# Nanobody replacements against a bacterial response regulator transcription factor

Target, a bacterial response regulator transcription factor: METVTERRVFSQQEWSELRRELSLPPRQADVVEQLLQGHSDKQIARELNMSVPTVRTHLCRLFARFGVEDRCELIVHVYSCFREKCHACGCPRVS

Starting nanobody, numbered sequentially like the target: DVQLVESGGGLVQPGGSLRLSCAASESISSFYRMAWYRQGPGEQRELVAVIFSNGKTNYADSVKGRFTISRDNAKNMVYLLMSNLRPEDTAVYYCNRHSSKPWGQGTQVTVSS

In silico complex, binder last:
Amino acid sequence: METVTERRVFSQQEWSELRRELSLPPRQADVVEQLLQGHSDKQIARELNMSVPTVRTHLCRLFARFGVEDRCELIVHVYSCFREKCHACGCPRVS
Amino acid sequence: DVQLVESGGGLVQPGGSLRLSCAASESISSFYRMAWYRQGPGEQRELVAVIFSNGKTNYADSVKGRFTISRDNAKNMVYLLMSNLRPEDTAVYYCNRHSSKPWGQGTQVTVSS
């Protein structure tokens, strides 16, 4: 049984939509999901059963993909996409 | 929805210059960011340049020093000034907000002698 993080920013449906909208490869989507729970590189590595260097490689690829410089900017990018494009029923967005 | 329309592409000789334009259907002053992407034949779409609402920019290494992204909020336009063009810059160029669907038709840039 995996560790349950106390707070989820996006519902499962919202996250599923975001993952599709951003066309994230599966492992990179997993890494972003962990980031959104506030996890450190070590926590992400532990949760996803990968090495810390592997987590950092995924993060660097994400930074290049979205043209952001760090994890804070990456998180803001994901939220900006949510604010502007979310259509999930748990997320009423005023156009 | 916001519509983004790319234009300004064409055929240019190596070393030449082009300015691409991205016209938005709504005010861009509130957009978090705007970006240019390109996709060459048989290749994946890649980021070229991004400009954020605070004016900060970021560029792919392959275009640094040759390309400049800018925006004009009054005209709802985002531009990509491309200088010293090379054959490897040949691609369809797209503008997009979040690296997300949907993508426009893009504008073709061909660098050929």

All structures and binding effects here are computed, not measured.

## Trial 1: p.Ser100Arg

Does p.Ser100Arg, in CDR3, make the nanobody hold the target better?

Result: No, predicted binding is worse. Ser100 only grazes target Glu21, Leu22 and Lys85, and with arginine the complex cannot be modelled reliably. A long, positive side chain may fit poorly here. The starting design remains the template, the best design so far.

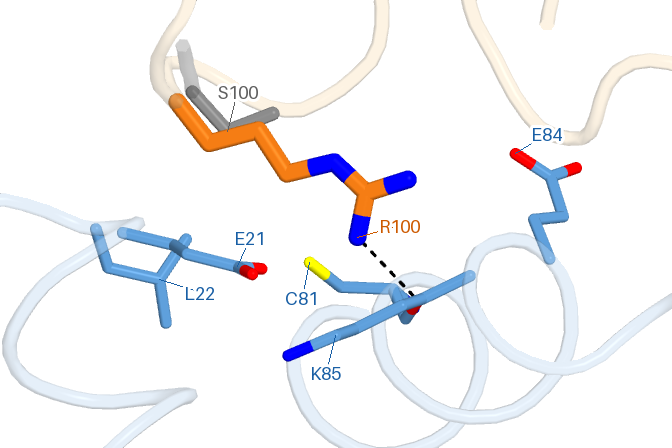
The p.Ser100Arg site, with the old side chain in gray, the new one in orange, and target Glu21, Leu22, Cys81, Glu84 and Lys85 in blue. Here and below, any dashes link polar atoms that lie close in one sampled model; a bond that most other predictions lack is treated as absent in the text.

## Trial 2: p.Arg33Met

Would p.Arg33Met, in CDR1, be a step backward?

Result: Yes, predicted binding worsens. Arg33 hydrogen-bonds to the target's Phe66 backbone and to His77, against which it also rests. Methionine is long but cannot donate those bonds, which may be why its placement is uncertain. The template stays.

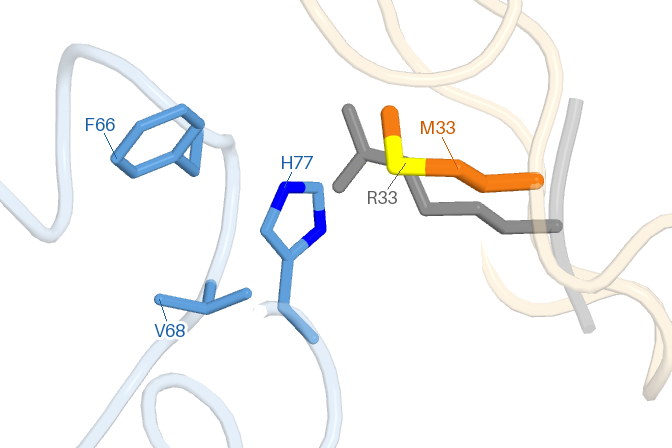
Replacement p.Arg33Met beside target Phe66, Val68 and His77.

## Trial 3: p.Lys101Ile

What happens to binding with p.Lys101Ile, in CDR3?

Result: It is predicted to go up. Lys101 uses its backbone to hydrogen-bond to target Glu21 and Lys85. Isoleucine keeps the Glu21 bond, loses the Lys85 bond in this model, and settles against Arg20 and Glu21. Its branched hydrocarbon probably suits the nonpolar stretches of these charged helix residues. This variant becomes the template.

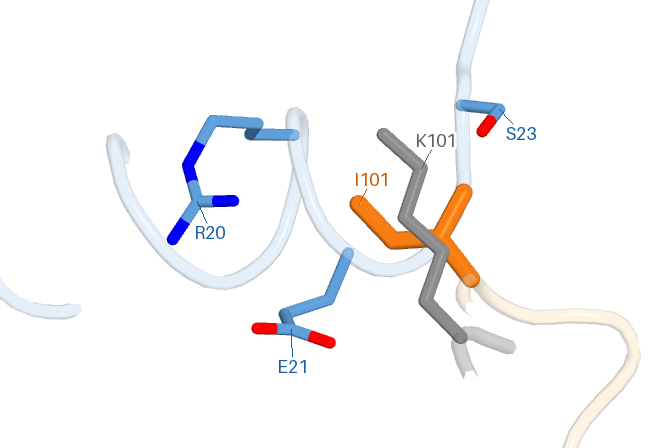
Replacement p.Lys101Ile beside target Arg20, Glu21 and Ser23.

## Trial 4: p.Arg33His

Should we expect p.Arg33His to boost binding?

Result: No, expect a large decline. Histidine still bonds to the target's Phe66 backbone and touches His77, but no longer hydrogen-bonds to it. Elsewhere, the binder's framework Tyr37 loses its bond to the target's Arg65 backbone, while binder Ser100 and Ile101 part from target Leu22 and Arg20, respectively. The shorter ring may shift the whole fit. The template is kept.

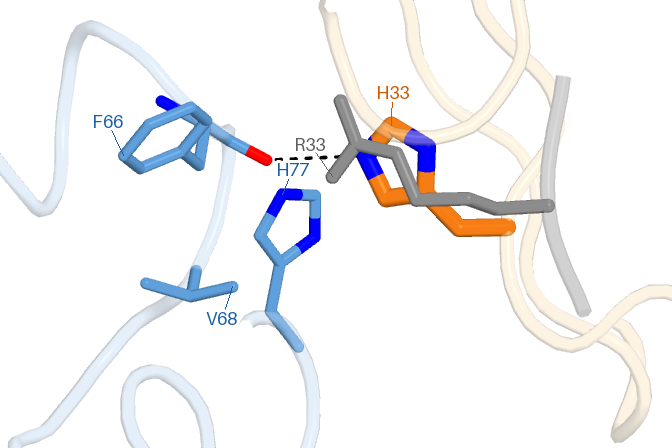
Replacement p.Arg33His with target Phe66, Val68 and His77.

## Trial 5: p.Ser100Gly

Does p.Ser100Gly tighten the nanobody's grip?

Result: No, it weakens predicted binding. In the template, Ser100 rests against target Leu22, whereas glycine merely brushes Glu21. Binder Ile101 also loses its packing against target Arg20 and Glu21, suggesting that serine helps position its neighbor. The template is unchanged.

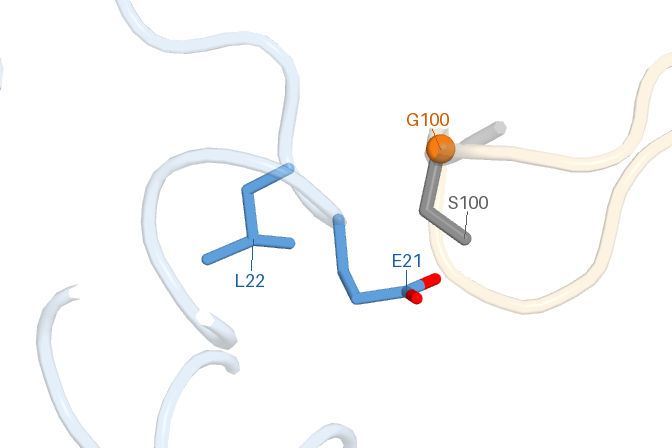
Replacement p.Ser100Gly near target Glu21 and Leu22.

## Trial 6: p.Ile101Ala

Would p.Ile101Ala set this binder back?

Result: Yes, modelled binding worsens. Isoleucine's packing on target Arg20 and Glu21 and its backbone bond to Glu21 give way to a faint touch on Glu21. Binder Ser100 also leaves target Leu22. A methyl group seems too small to hold this end of the loop. Ile101 stays in the template.

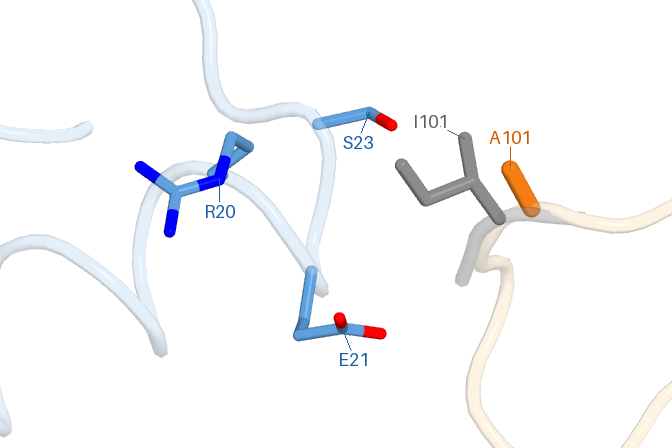
Replacement p.Ile101Ala near target Arg20, Glu21 and Ser23.

## Trial 7: p.Ser99Glu

How does binding respond to p.Ser99Glu, in CDR3?

Result: It is predicted to fall sharply. Ser99 lies against target Phe66, while the glutamate variant yields no dependable arrangement. Extra bulk and a negative charge may be hard to accommodate beside that aromatic residue. The template stands.

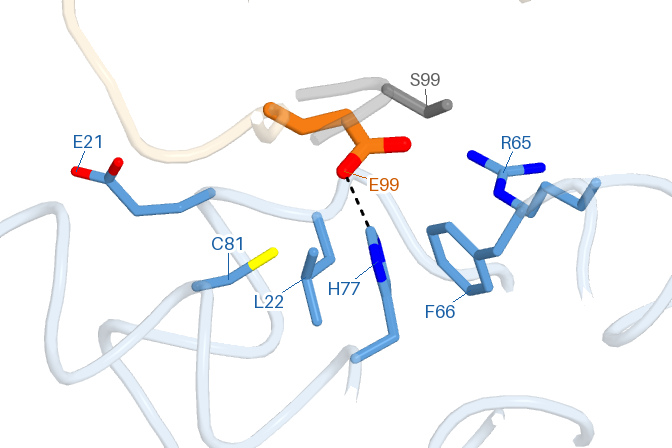
Replacement p.Ser99Glu among target Glu21, Leu22, Arg65, Phe66, His77 and Cys81.

## Trial 8: p.Ser100Pro

Should we expect stronger binding from p.Ser100Pro?

Result: No, expect a decline. Proline gives up serine's contact with target Leu22 and only skims Glu21. Binder Ile101 gains target Ser23 but loses Arg20 and the backbone bond to Glu21, and binder Ser99 comes off target Phe66. The rigid ring probably reshapes the loop. The template keeps serine.

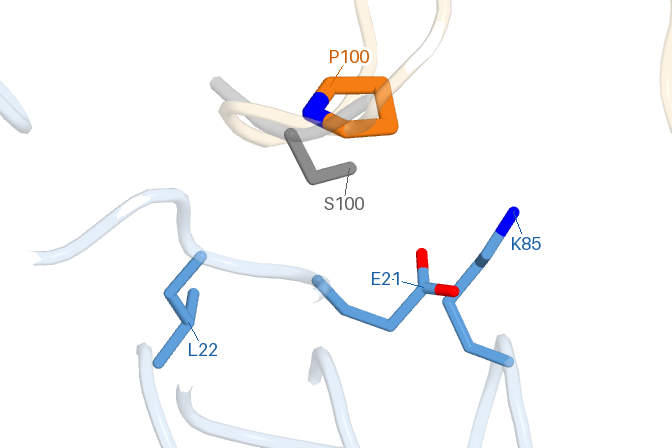
Replacement p.Ser100Pro beside target Glu21, Leu22 and Lys85.

## Trial 9: p.Tyr32Arg

Does p.Tyr32Arg, in CDR1, help the nanobody stick?

Result: No, predicted binding is much worse. Tyr32 covers target Val76 and Ser80, and its backbone hydrogen-bonds to Glu84. With arginine, the binder's position is uncertain. A flexible, charged chain is probably a poor substitute for a broad ring on this helix surface. The template stays.

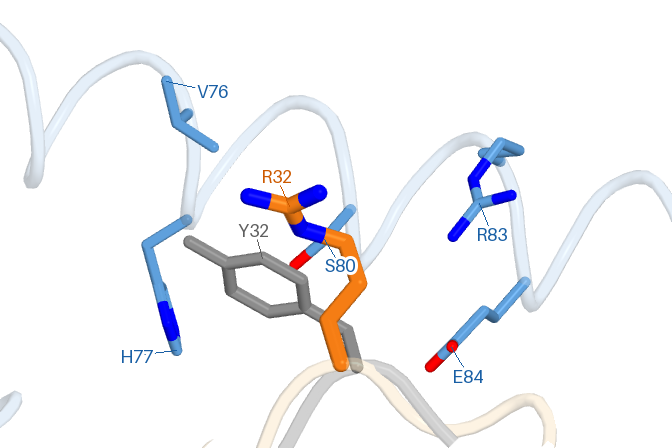
Replacement p.Tyr32Arg, overlaid on the template's pose, with target Val76, His77, Ser80, Arg83 and Glu84.

## Trial 10: p.Asn58Tyr

Would p.Asn58Tyr, in CDR2, be a step backward?

Result: Yes, a large one in the prediction. Asn58 hydrogen-bonds to the backbone of Gly67 in a target loop. The tyrosine variant has no trustworthy placement, perhaps because a bulky ring cannot reproduce the small amide's close approach. The template is retained.

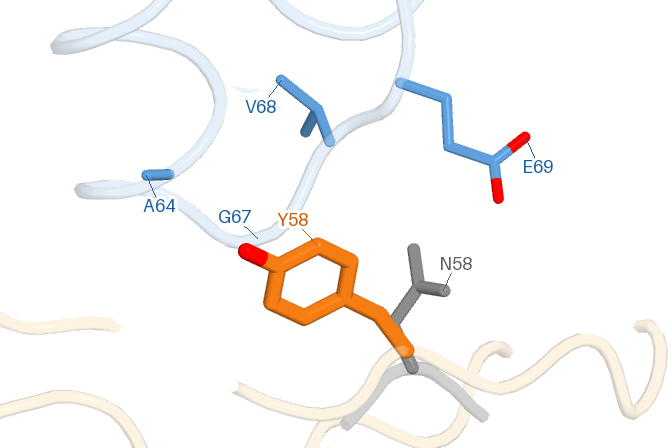
Replacement p.Asn58Tyr near target Ala64, Gly67, Val68 and Glu69.

## Trial 11: p.Lys56Ser

What happens to binding with p.Lys56Ser, in CDR2?

Result: It is predicted to drop steeply. Lys56 forms salt bridges with target Glu69 and Glu73. Serine has neither the charge nor the reach for that acidic patch, a plausible reason why no reliable complex emerges. The template keeps lysine.

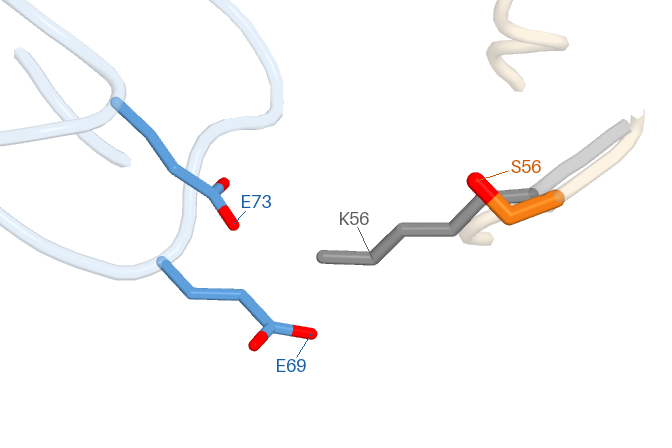
Replacement p.Lys56Ser, overlaid on the template's pose, with target Glu69 and Glu73.

## Trial 12: p.Tyr32Val

Should we expect p.Tyr32Val to boost binding?

Result: No, expect a large decline. Valine leaves the binding arrangement unresolved. It is nonpolar, but probably too short to cover target Val76 and Ser80 as tyrosine does. Together with the arginine result, this suggests that the ring's shape matters. The template is unchanged.

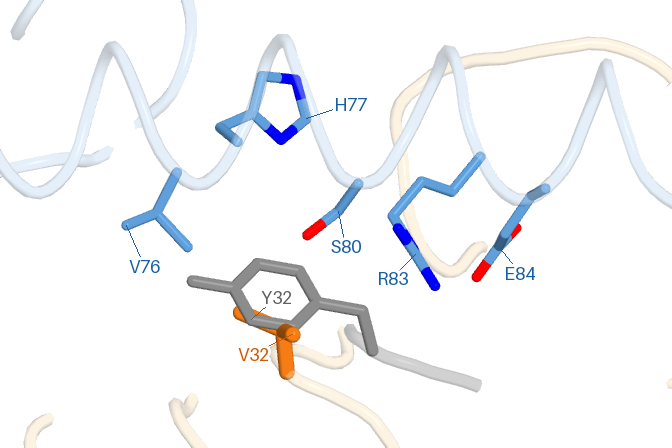
Replacement p.Tyr32Val beside target Val76, His77, Ser80, Arg83 and Glu84.

## Trial 13: p.Arg33Leu

Does p.Arg33Leu improve the hold on the target?

Result: No, predicted binding is far worse, and the binder cannot be placed with confidence. Like methionine, leucine lacks a side-chain donor for arginine's bonds to the target's Phe66 backbone and His77. Hydrophobic packing alone appears insufficient. The template stands.

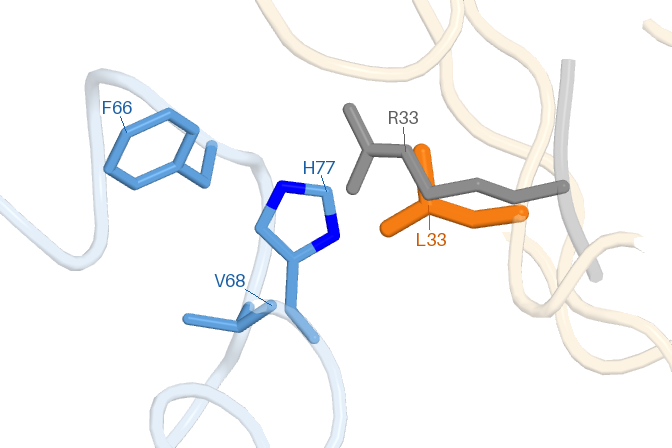
Replacement p.Arg33Leu beside target Phe66, Val68 and His77.

## Trial 14: p.Ser99Gly

Would p.Ser99Gly set this binder back?

Result: No, it is a predicted step forward. Serine's packing on target Phe66 gives way to light contact with Glu21, Leu22 and Phe66, and binder Arg33 loses its hydrogen bond to target His77. These contacts do not explain the gain, though glycine may relieve crowding or backbone strain. This variant becomes the template.

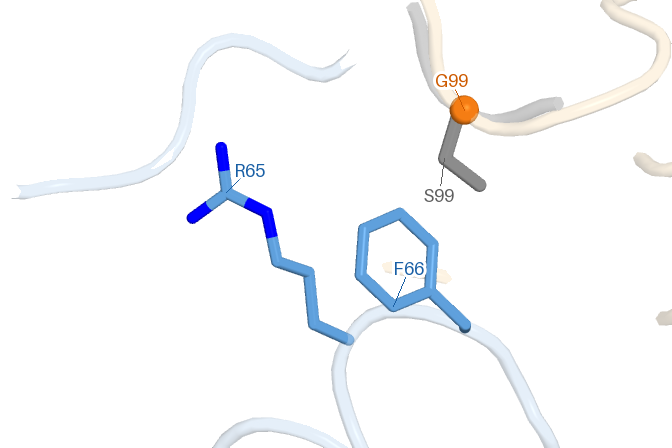
Replacement p.Ser99Gly near target Arg65 and Phe66.

## Trial 15: p.Gly99Phe

How does binding respond to p.Gly99Phe?

Result: It is predicted to fall sharply. Phenylalanine presses against target Arg65 and Phe66, where glycine makes only light contact nearby. Binder His98 gains packing and a hydrogen bond with target Ser80 but loses its packing on Lys85. The added contacts do not account for the decline, but as with glutamate, bulk may distort the loop. The template keeps glycine.

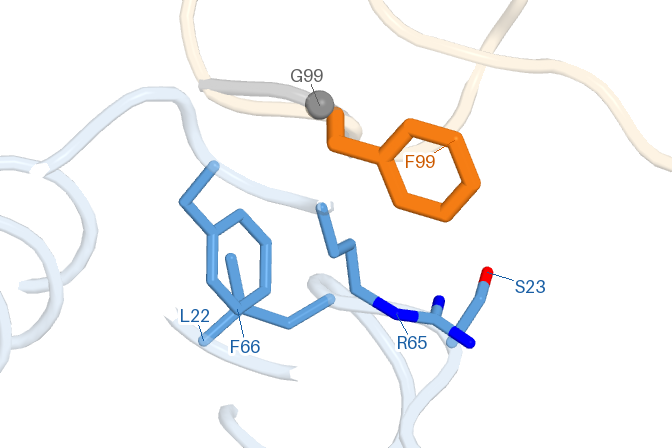
Replacement p.Gly99Phe among target Leu22, Ser23, Arg65 and Phe66.

## Trial 16: p.Arg33Lys

Should we expect stronger binding from p.Arg33Lys?

Result: No, expect a decline. Lysine keeps the positive charge, the bond to the target's Phe66 backbone and the packing on His77, and even restores the His77 hydrogen bond. However, binder His98 loses its packing on target His77. The contacts explain this only partly, and arginine's flat guanidinium group may simply fit better. The template stays.

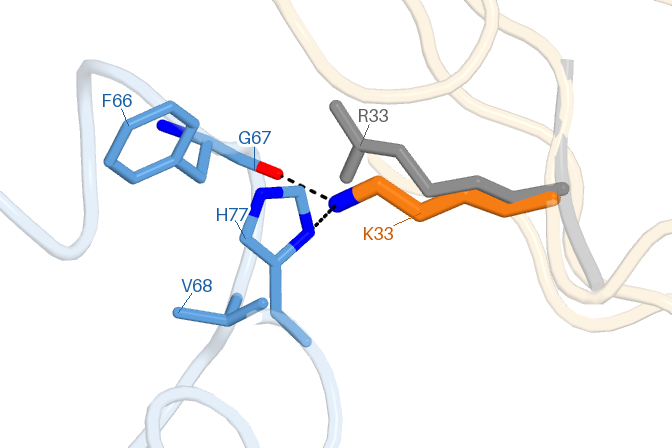
Replacement p.Arg33Lys with target Phe66, Gly67, Val68 and His77.

## The best design

The best design carries p.Ser99Gly/p.Lys101Ile. It is predicted to bind far better than the starting nanobody, with a confidently modelled interface.

Its sequence: DVQLVESGGGLVQPGGSLRLSCAASESISSFYRMAWYRQGPGEQRELVAVIFSNGKTNYADSVKGRFTISRDNAKNMVYLLMSNLRPEDTAVYYCNRHGSIPWGQGTQVTVSS

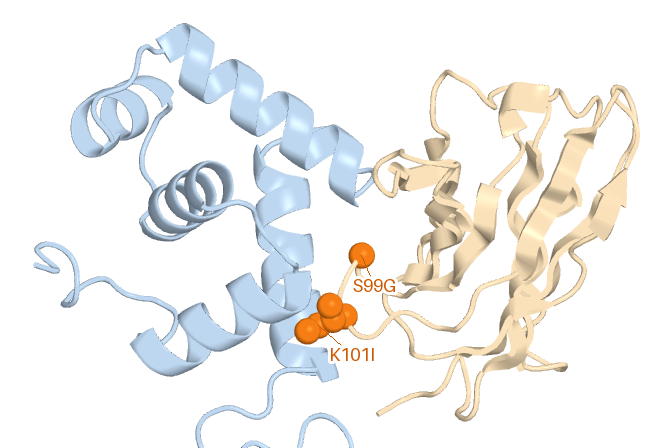
The final complex, with the target in pale blue, the binder in pale orange and the changed positions as orange spheres.

## What this target wants from a binder

In CDR1, the predictions favor an aromatic Tyr32 over target Val76 and Ser80, and Arg33 reaching the target's Phe66 backbone and His77. Nonpolar residues, histidine and even lysine all fall short at position 33. In CDR2, they favor a long, positive Lys56 facing target Glu69 and Glu73, and the compact amide of Asn58 at the target's Gly67 backbone.

In CDR3, they favor glycine at 99, serine at 100 against target Leu22, and a sizeable hydrophobic residue, isoleucine, at 101 against target Arg20 and Glu21. In the final model, the Ile101 backbone bonds to both Glu21 and Lys85 of the target.

Other binder residues support the modelled interface but are never varied. Arg97 forms a salt bridge with target Glu84, His98 lies along target His77, Cys81, Glu84 and Lys85, Val50 rests on target Gly67, and Tyr37 bonds to the target's Arg65 backbone.

The predictions argue against bulk at binder positions 58 and 99, losing the ring at 32 or the long, charged chain at 56, shrinking 101, and placing arginine, glycine or proline at 100.